Side-chain replacements in a minibinder against the RCK domain of CE0595

Our target is the RCK C-terminal domain of CE0595, an uncharacterized transporter from Corynebacterium efficiens. The site we are looking at is built mostly from strands and their neighboring loops.

Here is the target sequence: LGGECDTKIEDTELVYSRFTVSNPDIVGRTVAELDPVANGFMIARIRQGDTEIVPHRDTVLNYSDRVRVVAAPGRMGEVRRFLGD

And here is the starting design, a helical minibinder of 92 residues: GKSAVSLGFAALIFISKELGLSKKVKKKLIKAIEKYEKDPRKALKEQIKIAEKEGLKDLKDVLENLYPYVKSEKDKREAIRELKLFKRELER

Here is the predicted structure of the unmutated complex.
Amino acid sequence: LGGECDTKIEDTELVYSRFTVSNPDIVGRTVAELDPVANGFMIARIRQGDTEIVPHRDTVLNYSDRVRVVAAPGRMGEVRRFLGD
Amino acid sequence: GKSAVSLGFAALIFISKELGLSKKVKKKLIKAIEKYEKDPRKALKEQIKIAEKEGLKDLKDVLENLYPYVKSEKDKREAIRELKLFKRELER
């Protein structure tokens, strides 16, 4: 391993992890509406089909979107439940 | 938990590494950080301009996501520290 696949970022306790969106309560909502920061995480990347982007506030989360998330390791269980993964 | 500033800079560092920024772009970003050492909002605005001029949409977007969180004096102080770490990552 060239380090961690869900890697720790130097000089912080933050990690980068992958999840799949399947929670019906969040599907169809924008990043702004969901306010991930208030829930202790940030979505750094979203893959929607063959397209991978850095989300912005108007990006809509869809069922089966693959997201890459930054959060503290202790938050990842909560992030998983939030996203439905 | 971690602050919005910490989360945003971690995303910035991760995305910057994935993009494989050219030496030219890295130099411009480093110069922006050095020029506005005590003004992290101006440092970020200059980096957004650099990303836009270089056609680096993902870099621009992650910087724009971060910028609004650098408001309070506490967040500004944290951003100054985080920008120094980002400069170090760019210098690798």

On the target, keep in mind a nonpolar surface around Leu14, Met42 and Val70, a basic patch at Arg45 and Arg68, and an acidic loop carrying Glu10 and Asp11. The binder lays helix 1 across the nonpolar surface toward the arginines, with helix 4 beside target Val54 and helix 5 beside the acidic loop.

Every structure and binding outcome here is predicted by a model rather than measured. At each step we compare a variant with the reference, meaning the best design so far. Replacements are always in the binder.

1. We begin with A10G and L85K, and the pair scores slightly above the start. In helix 1, Ala10 rests against target Leu14, whereas glycine only grazes Ile9, Leu14 and Val70. In helix 5, Leu85 lies against target Asp11, and lysine makes a hydrogen bond to that residue's backbone. A polar, positive side chain plausibly suits an acidic loop better than leucine does, though we cannot divide the credit. Both replacements enter the reference.

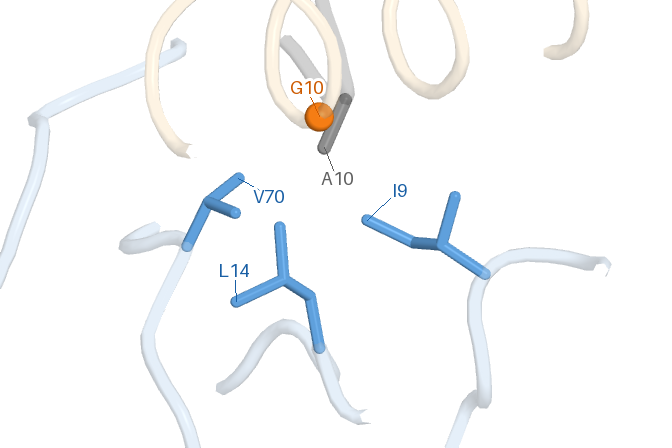
A10G is shown with the old side chain in gray, the new one in orange, and target Ile9, Leu14 and Val70 in blue. Only one of the repeated predictions is pictured each time, with dashes for its possible hydrogen bonds; the text counts only contacts that most of the models share.

2. A4F with K85Y is strongly disfavored by the calculation, so the reference stays. Early in helix 1, phenylalanine keeps alanine's contact with target Val37 and reaches Ala38. Tyr85, however, gives up the hydrogen bond to target Asp11 and finds no stable partner, while binder Leu7 loses target Val37. Either ring could be disturbing the fit.

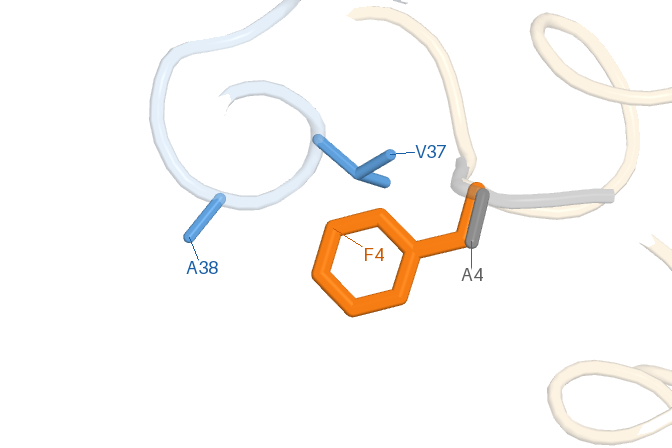
A4F is shown beside target Val37 and Ala38.

3. F14W, on its own, underperforms in silico and is set aside. Phe14, in helix 1, lies against target Tyr16, Ala44 and Arg68, and tryptophan adds Ile9 and Arg45. But look at its neighbors: binder Ala11, Ile15 and Glu18 lose packing against target Met42, Val54 and Arg45, respectively. The larger ring seems to gain its contacts at the expense of the rest of the helix.

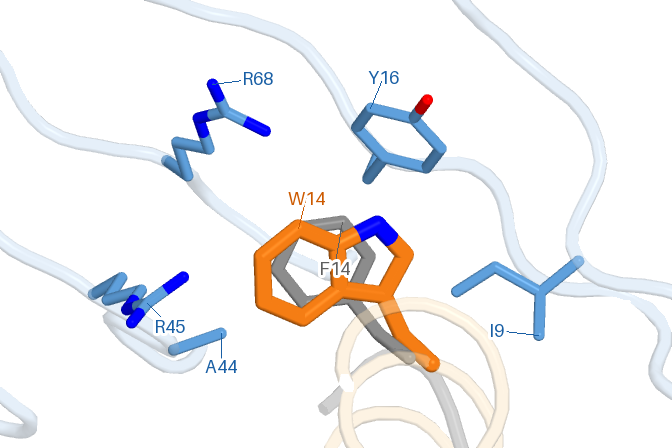
F14W appears among target Ile9, Tyr16, Ala44, Arg45 and Arg68.

4. Next come L7G and I15V, which are predicted to be severely damaging and are dropped. In the reference, Leu7 covers target Val37, Gly40, Phe41 and Met42, and Ile15 meets target Arg45 and Val54. With both trimmed, the model cannot place the binder reliably, so we have no new contacts to read. Helix 1 has probably lost nonpolar anchoring, and glycine may also loosen the helix itself.

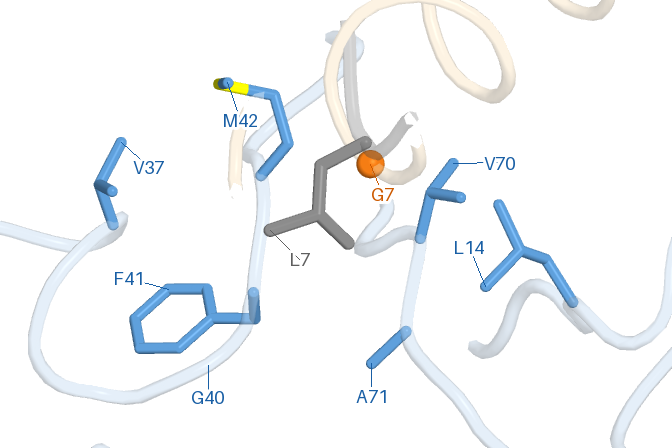
L7G is shown with target residues including Val37, Gly40, Phe41 and Met42.

5. With K2V and S6K, the design outperforms the reference in silico and takes its place. In the opening loop, Lys2 touches target Leu14 and Ala72, and valine keeps only Leu14. In helix 1, Ser6 merely brushes target Leu14, while lysine reaches Glu13 to form a salt bridge. That charge pair is an appealing explanation, but a nonpolar valine beside a leucine may contribute too.

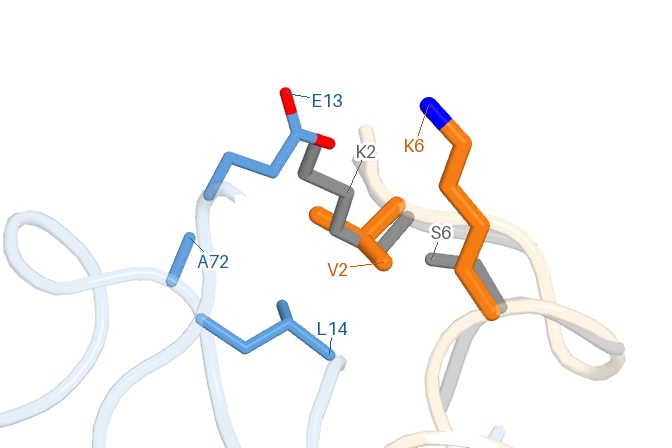
K2V and S6K are drawn with target Glu13, Leu14 and Ala72.

6. G1H together with F14V is slightly superior by the score, and we carry both forward. Position 1 has no lasting target contact either way. Phe14 meets target Tyr16, Ala44, Arg45 and Arg68, with a backbone hydrogen bond to Tyr16; valine simply sits against Ile9 and Tyr16. Binder Ala4 also regains target Val37. Recalling the tryptophan, we might infer that less bulk here lets the helix settle, although the valine is not tested alone.

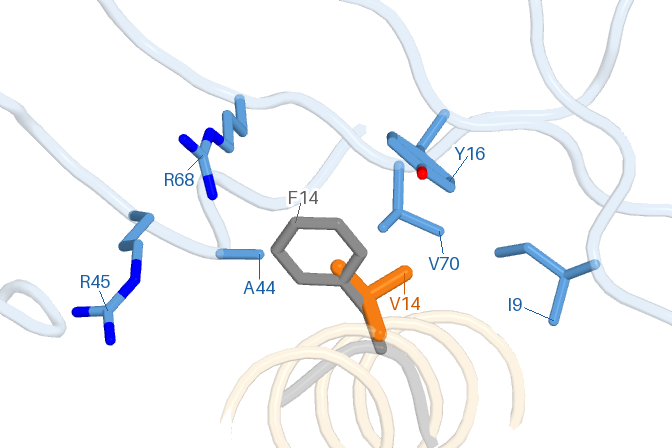
F14V is shown with target Ile9, Tyr16, Ala44, Arg45, Arg68 and Val70.

7. Q47M and L63I score about level with the reference. These positions, in helices 3 and 4, make no persistent contact with the target before or after. Binder Ala4 loses target Val37, and binder Arg92 loses its salt bridge to target Glu10, at no evident net cost. We keep neither replacement.

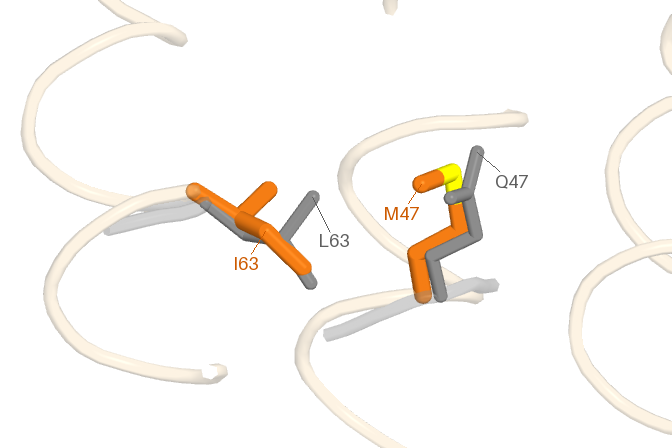
Q47M and L63I are shown with no target residue near enough to draw.

8. S16V with V62A is predicted to be tolerated, without gain, and the reference stands. Position 16, in helix 1, does not engage the target as serine or valine. Position 62, in helix 4, only skims target Val54 with either side chain, so there is presumably little to lose by shortening it.

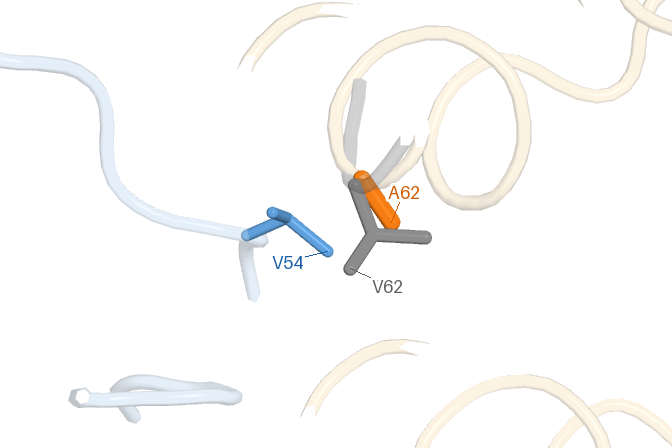
V62A is drawn next to target Val54.

9. Now take L7K and G10A, which score far below the reference and are discarded. Lys7 still lies along target Gly40, Phe41 and Met42 and adds Leu14, but it loses leucine's contacts with Val37 and Val70. Ala10 settles against target Ile9, which glycine only grazed, while binder Ile13 loses that same partner. The likelier culprit is the lysine, since placing a charge on a nonpolar surface costs it favorable interactions with water.

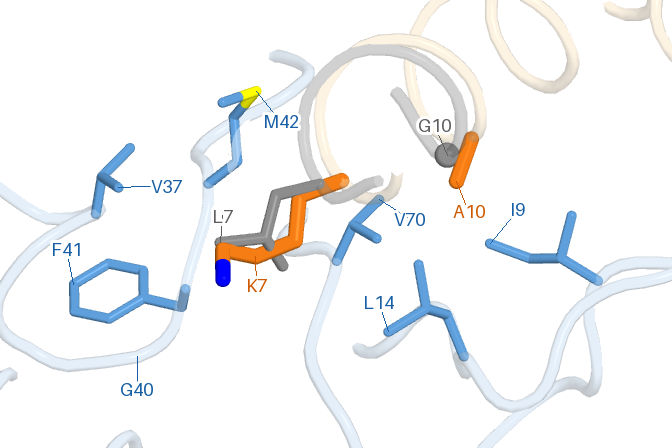
L7K and G10A appear with target Ile9, Leu14, Val37, Gly40, Phe41, Met42 and Val70.

10. The calculation disfavors V14P with E78V, and neither is kept. Proline holds on to target Tyr16 but loses valine's contact with Ile9, and binder Ile13 loses Ile9 as well. Position 78, in helix 5, has no regular target partner in either form. Proline can distort a helix, and valine is a poorer helix former than glutamate, so either could be responsible.

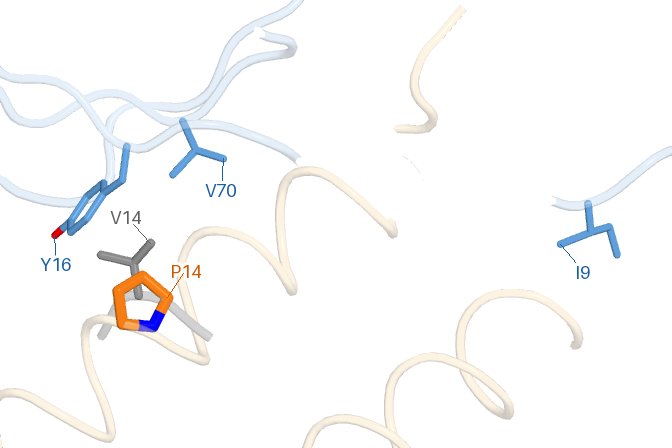
V14P is shown with target Ile9, Tyr16 and Val70.

11. The single replacement I15F is far inferior by the score, so isoleucine stays. Phenylalanine touches the same target residues, Arg45 and Val54, yet binder Asp58 loses its salt bridge to Arg45, and binder Leu7 loses target Val70. The ring probably crowds the place where helices 1 and 4 meet the target. Notice that keeping the same partners does not guarantee the same fit.

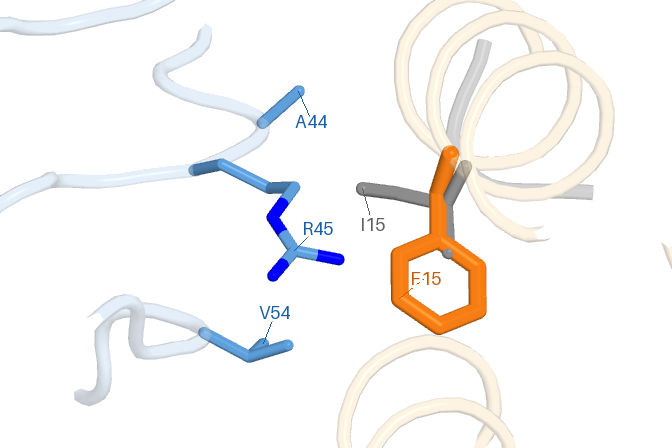
I15F is drawn with target Ala44, Arg45 and Val54.

12. E18D and D61V perform about as well as the reference in silico and are not adopted. At position 18 in helix 1, the shorter aspartate still forms salt bridges with target Arg45 and Arg68. In helix 4, valine meets target Val54 and His56 just as Asp61 does. Charge seems to matter more than reach at 18, while 61 appears able to do without its charge.

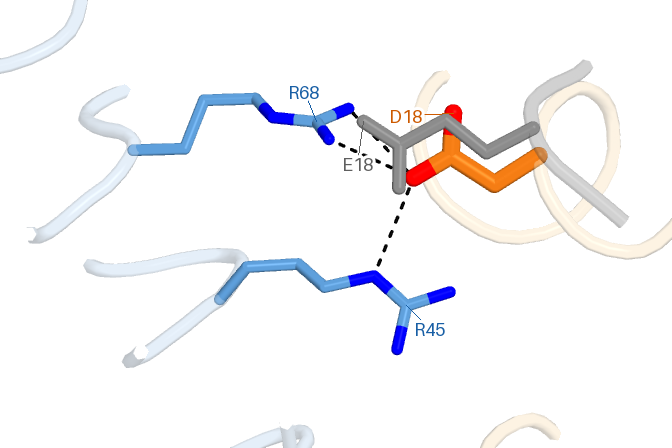
E18D is shown with target Arg45 and Arg68.

13. For S16A with Q47L, the calculation shows no real preference, and the reference is unchanged. Neither the old nor the new side chains hold a target contact, and the rest of the interface stays as it is. This agrees with the earlier replacements at both positions.

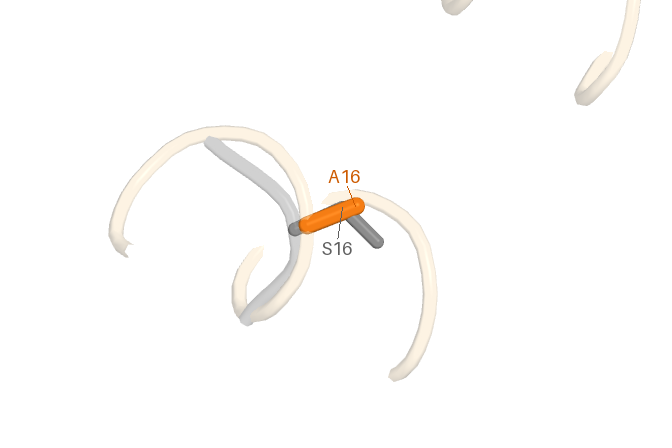
S16A is shown with no target residue within drawing distance.

14. K6Y combined with E18D is predicted to be damaging, and we leave it behind. Asp18 again pairs with target Arg45 and Arg68. In this reference, Lys6 only brushes target Leu14, its earlier salt bridge no longer evident. Tyrosine lies against target Thr12 and Leu14 and hydrogen bonds to the Glu13 backbone, but binder Val2 loses Leu14 and binder Leu7 loses Gly40. Since E18D is tolerated in step 12, suspicion falls on the ring displacing its neighbors.

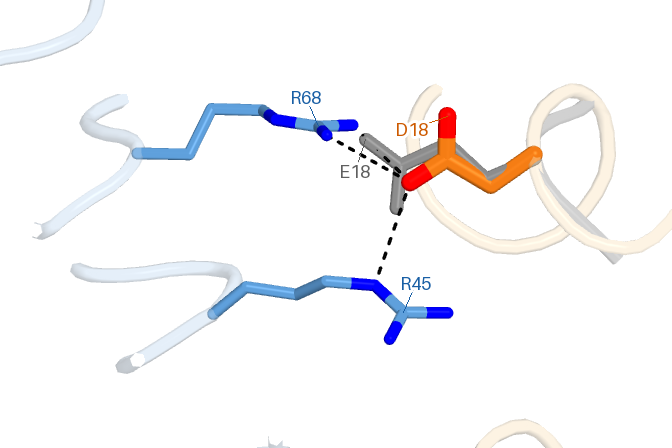
E18D appears beside target Arg45 and Arg68.

15. K85N and R88V, both in helix 5, score on a par with the reference, which we retain. Asparagine preserves lysine's hydrogen bond to the backbone of target Asp11. Valine gives up the salt bridge from Arg88 to Asp11 and hardly reaches that residue. Meanwhile binder Lys17 pairs with target Glu10, which may compensate.

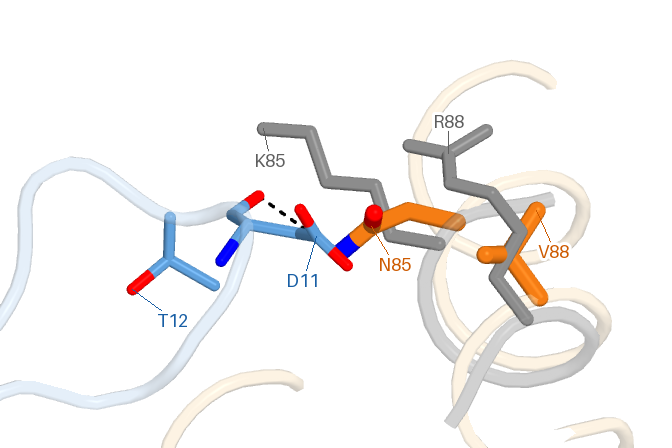
K85N and R88V are drawn with target Asp11 and Thr12.

16. With K6S and D61Y, the design underperforms badly in silico and is rejected. The direct contacts do not explain it: position 6 still skims target Leu14, and position 61 still meets Val54 and His56. Elsewhere, new polar contacts appear, but binder Leu7, Ala11 and Ile13 lose target Val37, Ala44 and Ile9, respectively. Helix 1 may be shifting, whether from the added ring or the missing lysine.

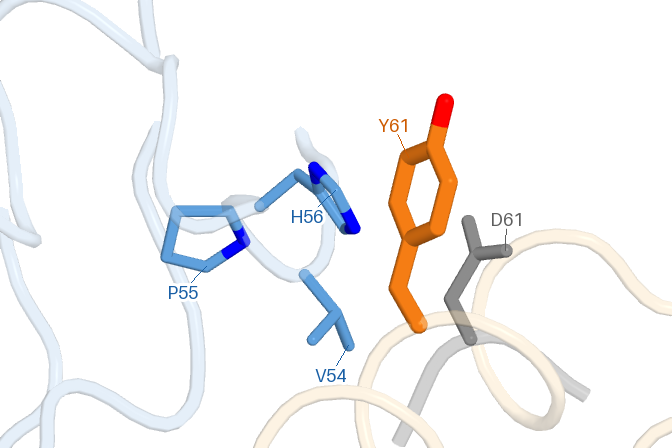
D61Y is shown with target Val54, Pro55 and His56.

17. E89I, alone, is predicted to be advantageous and enters the reference. Glu89, in helix 5, has no stable partner, and in the starting design it sits near the like charge of target Glu10. Isoleucine only lightly touches target Glu10 and Asp11, while binder Lys17 gains a salt bridge to Glu10. The benefit probably comes from removing a negative charge beside an acidic loop.

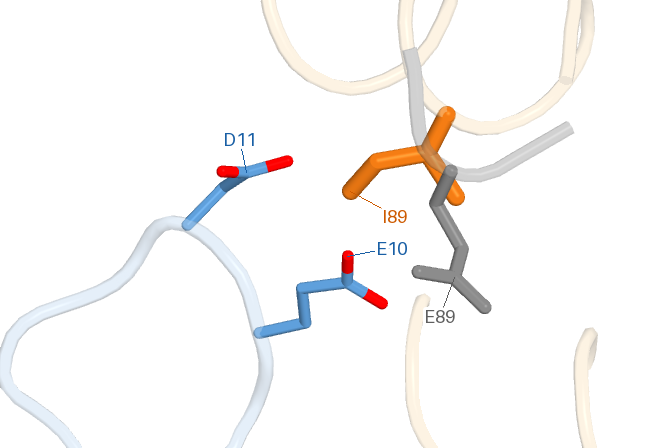
E89I is drawn beside target Glu10 and Asp11.

18. G10A with V14P is predicted to be tolerated, with no advantage, so neither is carried forward. Alanine rests on target Leu14, which glycine only grazes, and proline again keeps target Tyr16 while losing Ile9. Binder Ala11 loses target Met42 and Ala44, but binder Asp61 gains a hydrogen bond to His56. This strengthens the case against L7K in step 9, and cautions us against blaming proline alone in step 10.

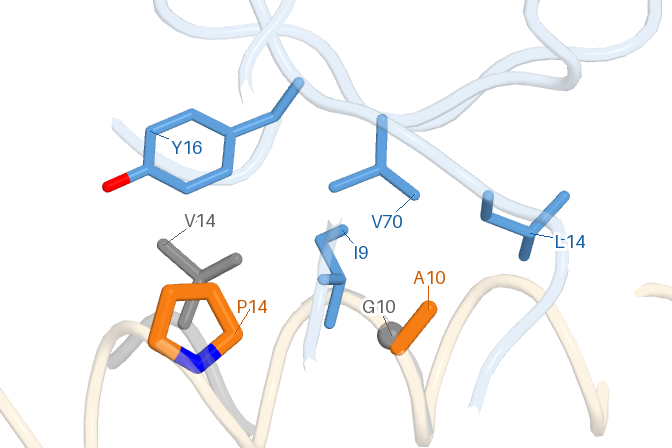
V14P and G10A appear with target Ile9, Leu14, Tyr16 and Val70.

19. A4F and K85Y, now on the current reference, score below it and are not kept. Phe4 extends from target Val37 to Pro36 and Met42, while binder Leu7 trades Val37 and Met42 for Leu14 and Ala71. Tyr85 loses the faint contact that lysine has here with target Asp11. As in step 2, the ring at position 4 may compete with Leu7, but these replacements are never separated.

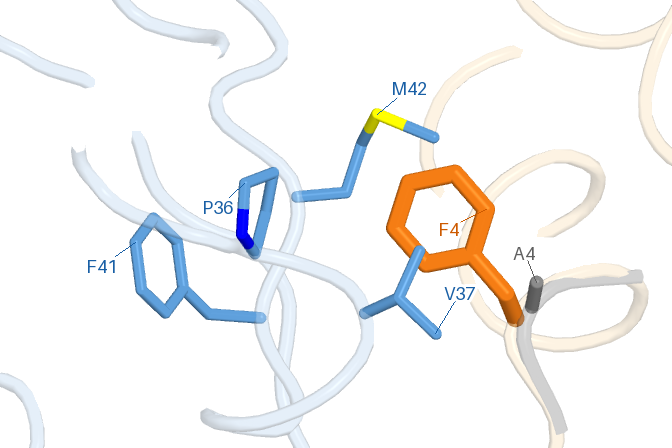
A4F is shown with target Pro36, Val37, Phe41 and Met42.

The best design overall is the one from step 17, which scores far above the start and has a confidently predicted interface. It carries G1H, K2V, S6K, A10G, F14V, L85K and E89I.

Here is its sequence: HVSAVKLGFGALIVISKELGLSKKVKKKLIKAIEKYEKDPRKALKEQIKIAEKEGLKDLKDVLENLYPYVKSEKDKREAIRELKKFKRILER

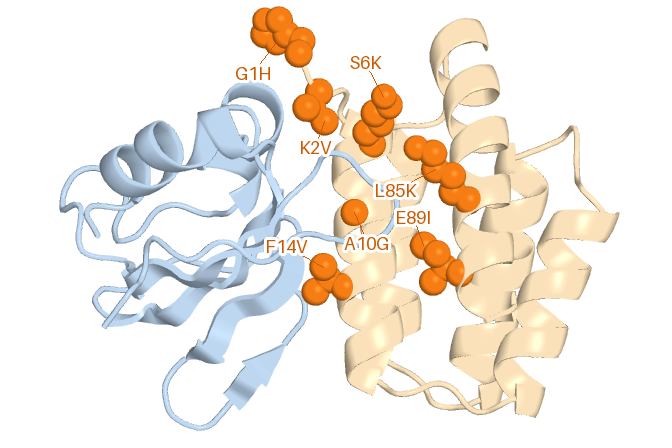
The whole final complex is shown with the target in pale blue, the binder in pale orange, and side chains that differ from the start as orange spheres.

So what does this target want from a binder? The predictions favor a helix with modestly sized nonpolar side chains: leucine at 7 against target Val37, Phe41, Met42 and Val70, and isoleucine at 15 against target Arg45 and Val54. Around them, the favored design has alanines at 4 and 11, glycine at 10 and a compact valine at 14.

The predictions also favor complementary charges on either side. Binder acids at 18 and 58 meet the target's arginines. Binder Lys17, Arg88 and Arg92 face the acidic loop, although Arg88 appears replaceable, with a lysine or asparagine at 85 and an uncharged isoleucine in place of the acid at 89.

What they disfavor most clearly is extra bulk, as with tryptophan at 14 or phenylalanine at 15. On the less certain evidence of paired replacements, we should also avoid glycine or lysine at 7 and aromatic rings at 4, 6, 61 and 85. On this surface, a larger side chain often gains modelled contacts while its neighbors lose theirs.